User: What is the target, and where is its site?

Model: It is an EthD domain-containing protein from Alphaproteobacteria. The site spans helices, a strand and nearby loops, mixing hydrophobic and charged side chains.

User: Here are the target and the starting antibody Fv.

Target: MAHATLIVTCSGGTYFDRDHYVDVHLPLALACWQRHGLESASAYFPRDADATDVSVGIYRFRDEDALHAALASAETEAVMADVPRFTDATVSRIVGTPL

Starting design: VH: QVQLKESGPGLVAPSQSLSITCTVSGFSLTKYDVSWIRQPPGKGLEWLGVILRYDKKRYNSAFLSRLSISKDNSKSQVFLKMNSLQTDDTAIYYCVREEYLRLDVWGAGTTVTVSS VL: DVLMTQTPLSLPVSLGDQASISCRSSQSLLLLEIYNYLEWYLQKPGQSPQLLIYKATNRFSGVPDRFSGSGSGTDFTLKINRVEAEDLGLYYCFQILHVTYTFGGGTKLEIK

How are substitutions compared?

Model: Each is made on the running best and compared with it. All structures and effects on binding are computed, not measured. Numbering is sequential along each chain; antibody residues are marked VH or VL, and unmarked residues are the target's.

User: What does VL p.Ile96Leu do?

Model: It brings a large predicted loss. VL Ile96, in CDR-L3, has no consistent target contact, and the variant cannot be placed reliably, so contacts do not explain the result.

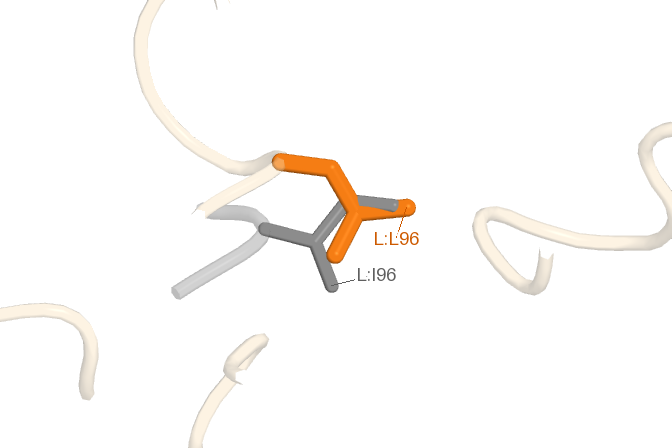
VL p.Ile96Leu, with the old side chain gray and the new one orange; target residues, blue in close-ups, are too distant to appear here. Each close-up shows one of several predicted models, with close polar atoms joined by dashes; the text counts only contacts that most of the models share.

User: And VL p.Leu31Ile?

Model: Predicted affinity decreases sharply. In CDR-L1, VL Leu31 rests against a hydrophobic patch of Met80, Val83 and Val91. Isoleucine yields no dependable binding geometry; its branching nearer the backbone may fit the patch poorly.

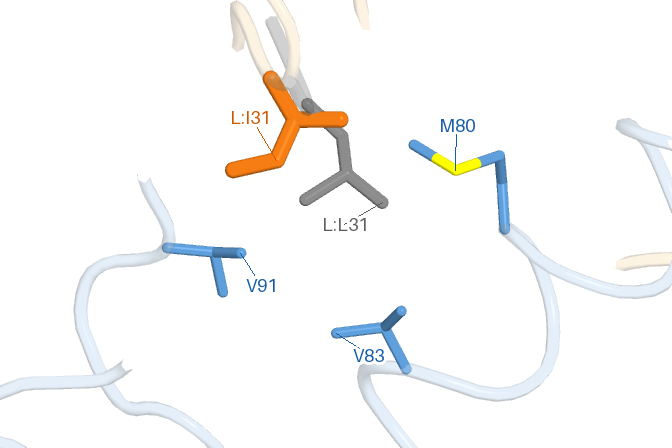
VL p.Leu31Ile, overlaid on the earlier design's pose, with Met80, Val83 and Val91.

User: What about VL p.Tyr35Phe?

Model: This design underperforms in silico. VL Tyr35, in CDR-L1, lies against Thr76, Glu77 and Met80. Phenylalanine lacks only the hydroxyl, suggesting that group matters, though the variant's placement is uncertain.

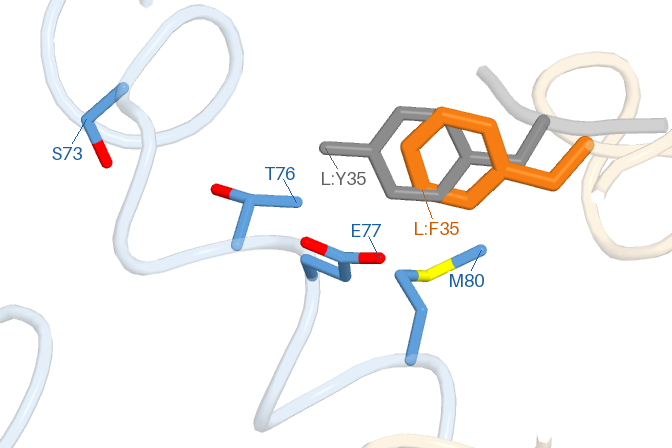
VL p.Tyr35Phe beside Ser73, Thr76, Glu77 and Met80.

User: How does VH p.Glu98Asp fare?

Model: The predicted loss is large. VH Glu98, in CDR-H3, forms a salt bridge with Arg85. Aspartate keeps the charge with less reach, which may matter, but no trustworthy model of the complex emerges.

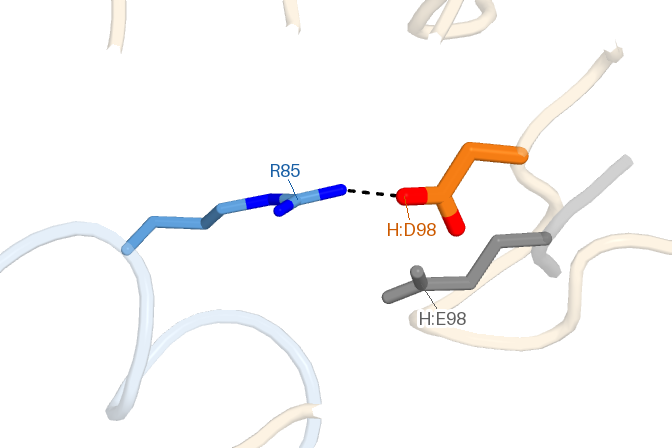
VH p.Glu98Asp with Arg85.

User: What follows from VH p.Leu101Met?

Model: Predicted affinity decreases steeply. VH Leu101, in CDR-H3, sits against Ala81 and Pro84. Methionine leaves the binding arrangement unresolved; compact, branched leucine perhaps suits these small residues better than a flexible chain.

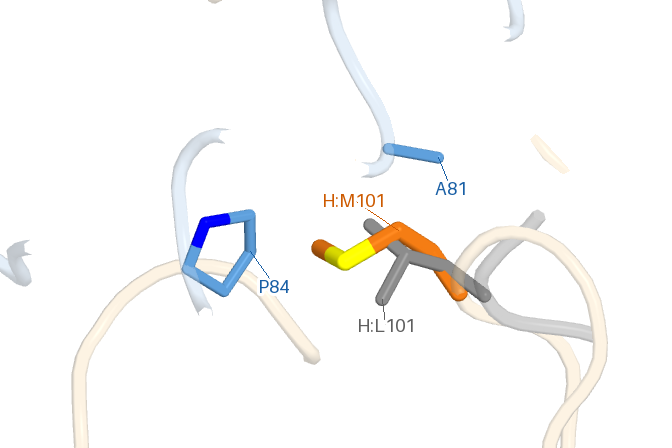
VH p.Leu101Met near Ala81 and Pro84.

User: And VH p.Leu52Tyr?

Model: It underperforms by a wide margin in silico. VH Leu52, in CDR-H2, leans on Arg85. A bulky ring could crowd that arginine, although the variant's contacts cannot be assigned with confidence.

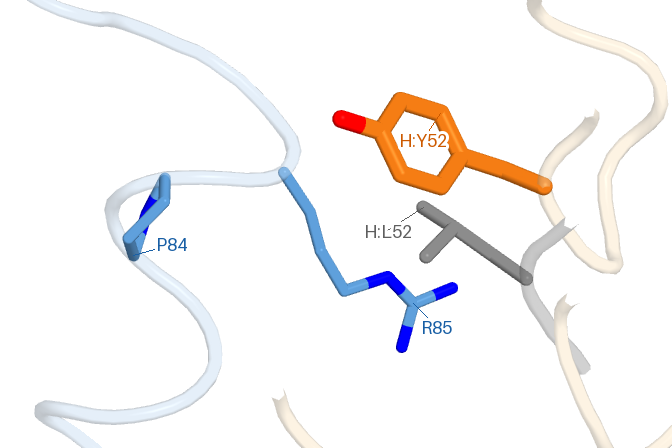
VH p.Leu52Tyr beside Pro84 and Arg85.

User: What happens with VH p.Tyr100Pro?

Model: It gives a predicted loss, so the starting design remains the running best. VH Tyr100, in CDR-H3, covers Glu77, Ala78 and Ala81 on a helix. The variant has no reliable placement; proline offers less reach and may distort the loop.

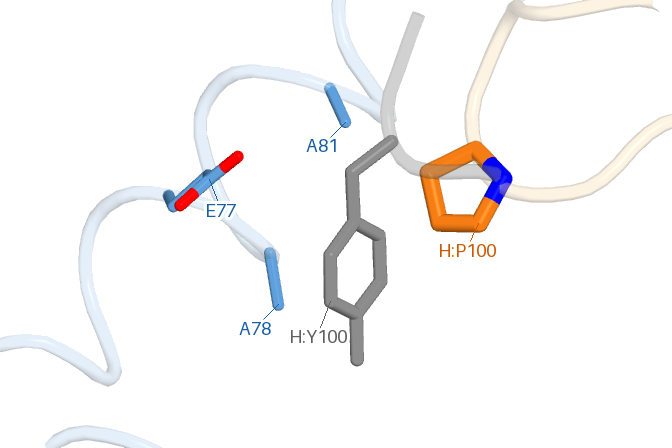
VH p.Tyr100Pro with Glu77, Ala78 and Ala81.

User: How about VL p.Ile34Leu?

Model: This design outperforms in silico and becomes the running best. VL Ile34, in CDR-L1, contacts Leu71, Thr76 and Met80. Leucine keeps Leu71 and Met80 but gives up Thr76, while VH Tyr54 loses Val24. The benefit may therefore come from a more comfortable hydrophobic fit, since no contact is added.

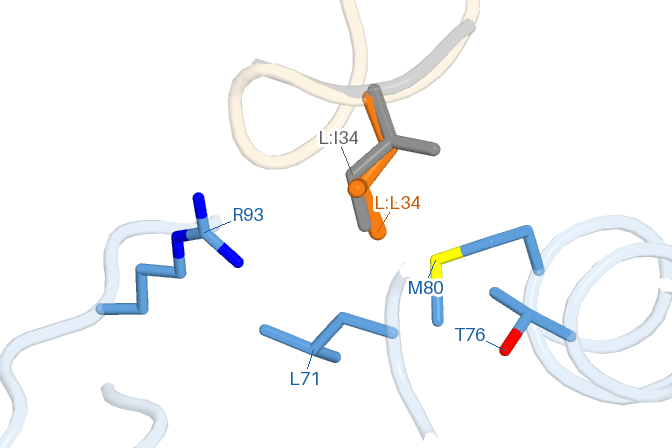
VL p.Ile34Leu among Leu71, Thr76, Met80 and Arg93.

User: What does VL p.Val99Leu change?

Model: Predicted affinity decreases. VL Val99, in CDR-L3, only grazes Tyr15 and Asp88, whereas leucine settles against Tyr15. That firmer contact leaves the loss unexplained.

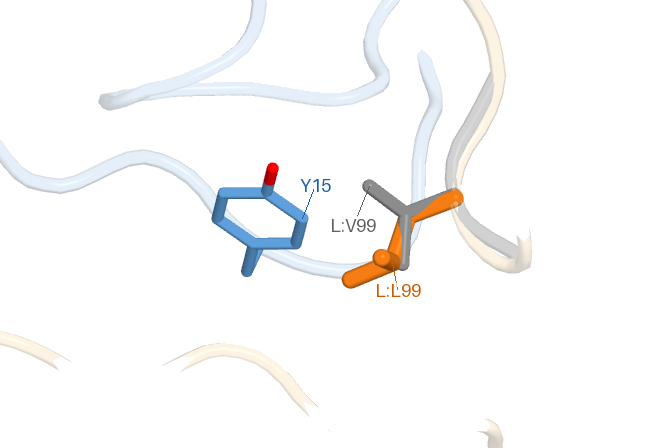
VL p.Val99Leu beside Tyr15.

User: And VL p.Leu31Met?

Model: The result is a large predicted loss. Methionine retains leucine's contacts with Met80 and Val83 but loses Val91. Together with the isoleucine design, this suggests that the patch needs leucine's particular shape as well as its hydrophobicity.

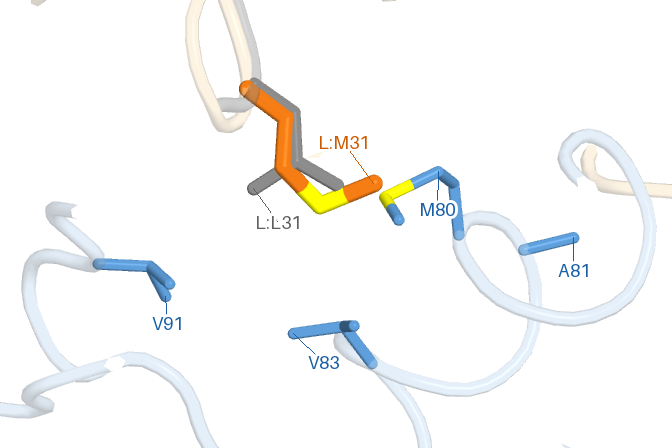
VL p.Leu31Met with Met80, Ala81, Val83 and Val91.

User: What does VL p.Tyr35Phe do on the current running best?

Model: It again underperforms in silico. Both rings lie against Thr76, Glu77 and Met80, but here tyrosine also donates a hydrogen bond to the Glu77 backbone. Losing that bond plausibly accounts for the decline, even though VH Tyr54 regains Val24.

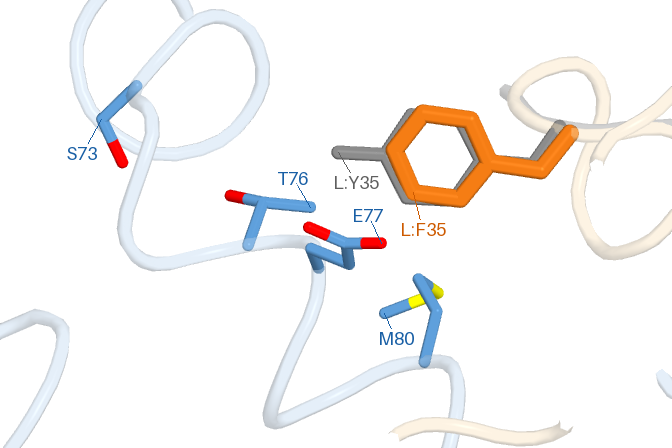
VL p.Tyr35Phe near Ser73, Thr76, Glu77 and Met80.

User: How does VL p.Leu32Trp compare?

Model: Predicted affinity decreases. VL Leu32, in CDR-L1, contacts Met80 and the strand residues Val91, Ser92 and Arg93. Tryptophan keeps Met80, Val91 and a backbone hydrogen bond to Arg93, and reaches Val8, but stops packing against Ser92 and Arg93.

Elsewhere, VH Tyr54 regains Val24, but VH Arg58 loses Tyr15, VL Leu31 loses Val91, and the salt bridge from VL Glu33 to Arg93 breaks. The large ring seems to unsettle the wider interface.

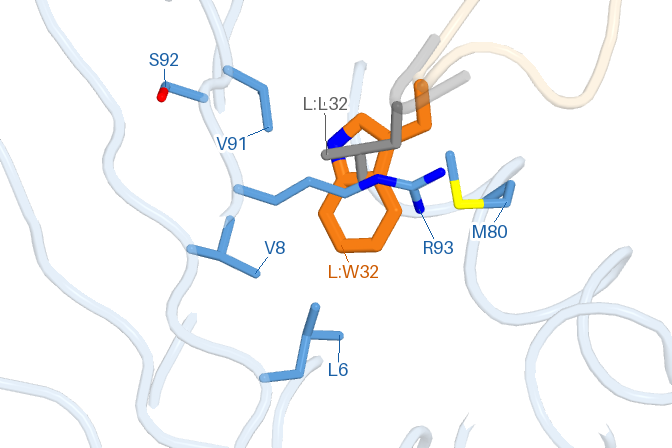
VL p.Leu32Trp among Leu6, Val8, Met80, Val91, Ser92 and Arg93.

User: What about VH p.Tyr100Ser?

Model: That is a predicted loss. Where tyrosine covers Glu77, Ala78 and Ala81, serine merely brushes Glu77 and Ala81. A small polar side chain probably leaves too much of this helix face uncovered.

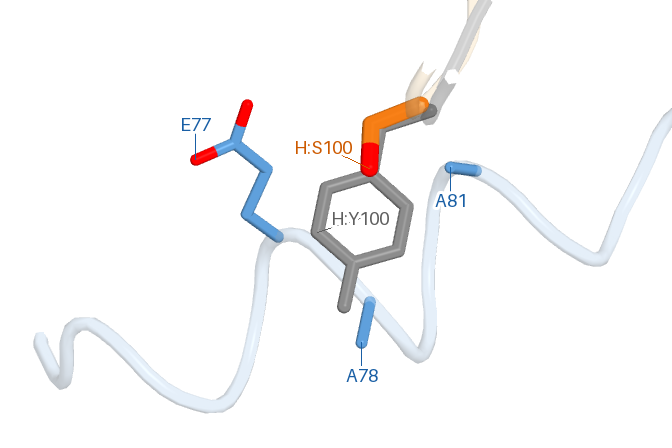
VH p.Tyr100Ser with Glu77, Ala78 and Ala81.

User: And VH p.Tyr100Met?

Model: Predicted affinity increases, and the substitution joins VL Leu34 in the running best. Methionine contacts Glu77, Ala78 and Ala81, just as tyrosine does. It has the reach that proline and serine lack, and may mould to the alanines better than a rigid ring.

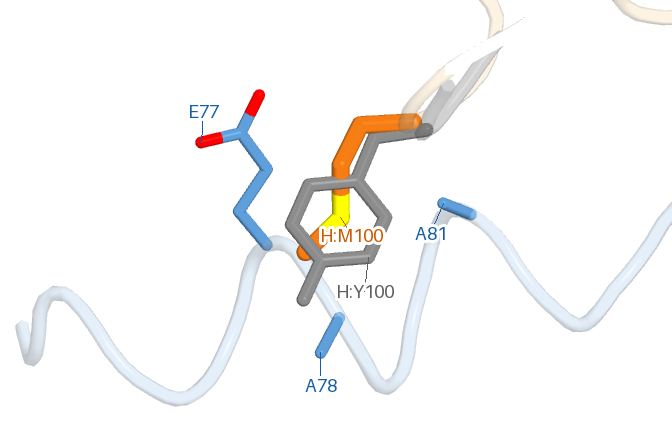
VH p.Tyr100Met beside Glu77, Ala78 and Ala81.

User: What comes of VL p.His98Lys?

Model: It brings a predicted gain and is carried forward. VL His98, in CDR-L3, has no persistent target contact, while lysine lightly touches Asp88, Ala89 and Thr90. VL Tyr37 also comes to rest on Met80, and VL Tyr101 on Pro84. Attraction to the acidic Asp88 or this added packing may help, though the lysine forms no salt bridge.

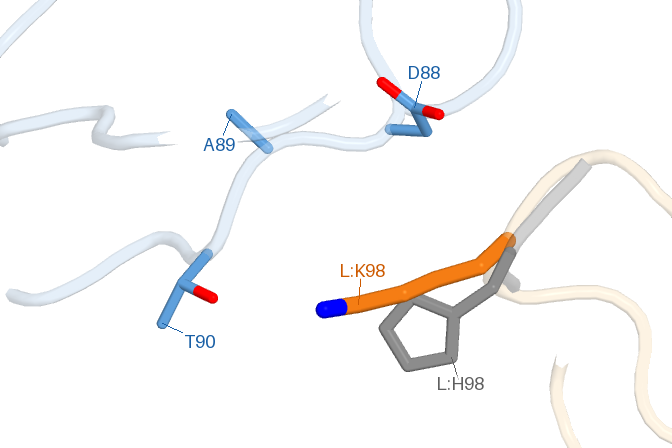
VL p.His98Lys near Asp88, Ala89 and Thr90.

User: How does VH p.Glu98Ser fare?

Model: It underperforms heavily in silico and is not kept. In this running best, VH Glu98 only skims Arg85, and serine makes no lasting target contact.

Elsewhere, VH Tyr54 trades packing on Val24 for a hydrogen bond to His20, VL Tyr35 gains Ala81, and VL Tyr37 hydrogen-bonds to the Met80 backbone. However, VH Arg58 loses its salt bridge with Asp17, and VH Leu101 loses Ala81. Since aspartate also fares poorly, glutamate's length and charge together may help organize the region around Arg85.

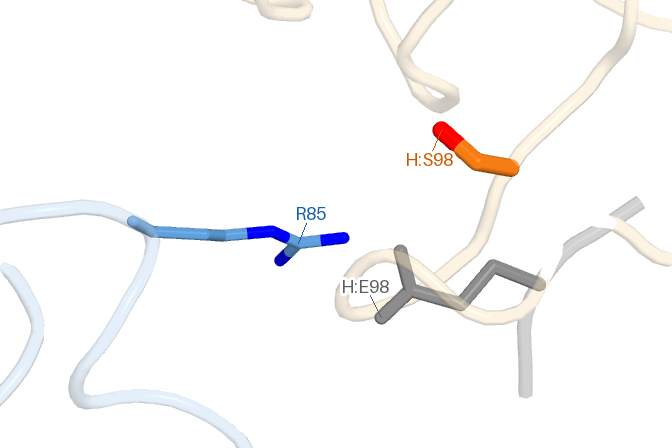
VH p.Glu98Ser with Arg85.

User: Which design is best overall?

Model: The one combining VL p.Ile34Leu, VH p.Tyr100Met and VL p.His98Lys. It far outperforms the start in silico, and its interface is predicted with confidence.

Final design: VH: QVQLKESGPGLVAPSQSLSITCTVSGFSLTKYDVSWIRQPPGKGLEWLGVILRYDKKRYNSAFLSRLSISKDNSKSQVFLKMNSLQTDDTAIYYCVREEMLRLDVWGAGTTVTVSS VL: DVLMTQTPLSLPVSLGDQASISCRSSQSLLLLELYNYLEWYLQKPGQSPQLLIYKATNRFSGVPDRFSGSGSGTDFTLKINRVEAEDLGLYYCFQILKVTYTFGGGTKLEIK

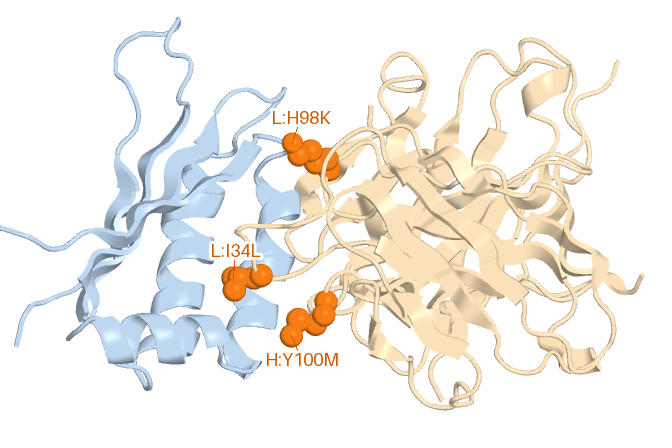
The whole final complex, with the target pale blue, the binder pale orange and side chains that differ from the start as orange spheres.

User: What does this target want from a binder?

Model: The predictions favor closely fitted hydrophobic side chains around Met80: leucines at VL 31, 32 and 34, supported by VL Tyr37 and by VL Tyr35 with its hydroxyl intact. Along Ala78, Ala81 and Pro84, they favor flexible methionine at VH 100 and leucine at VH 101.

Complementary charges surround this packing in the model. VH Asp33 pairs with Arg85, VH Lys56 and VH Arg58 with Asp17, VH Arg102 and VL Lys55 with Glu77, and VL Glu33 with Arg93, though no substitution tests these positions directly. Glutamate is preferred at VH 98, and lysine over histidine at VL 98.

The predictions argue against extra bulk at VH 52, VL 32 and VL 99, and against serine or proline at VH 100. Even conservative substitutions at VL 31, VL 96, VH 98 and VH 101 carry large predicted losses, so exact shape appears to matter as much as chemical class.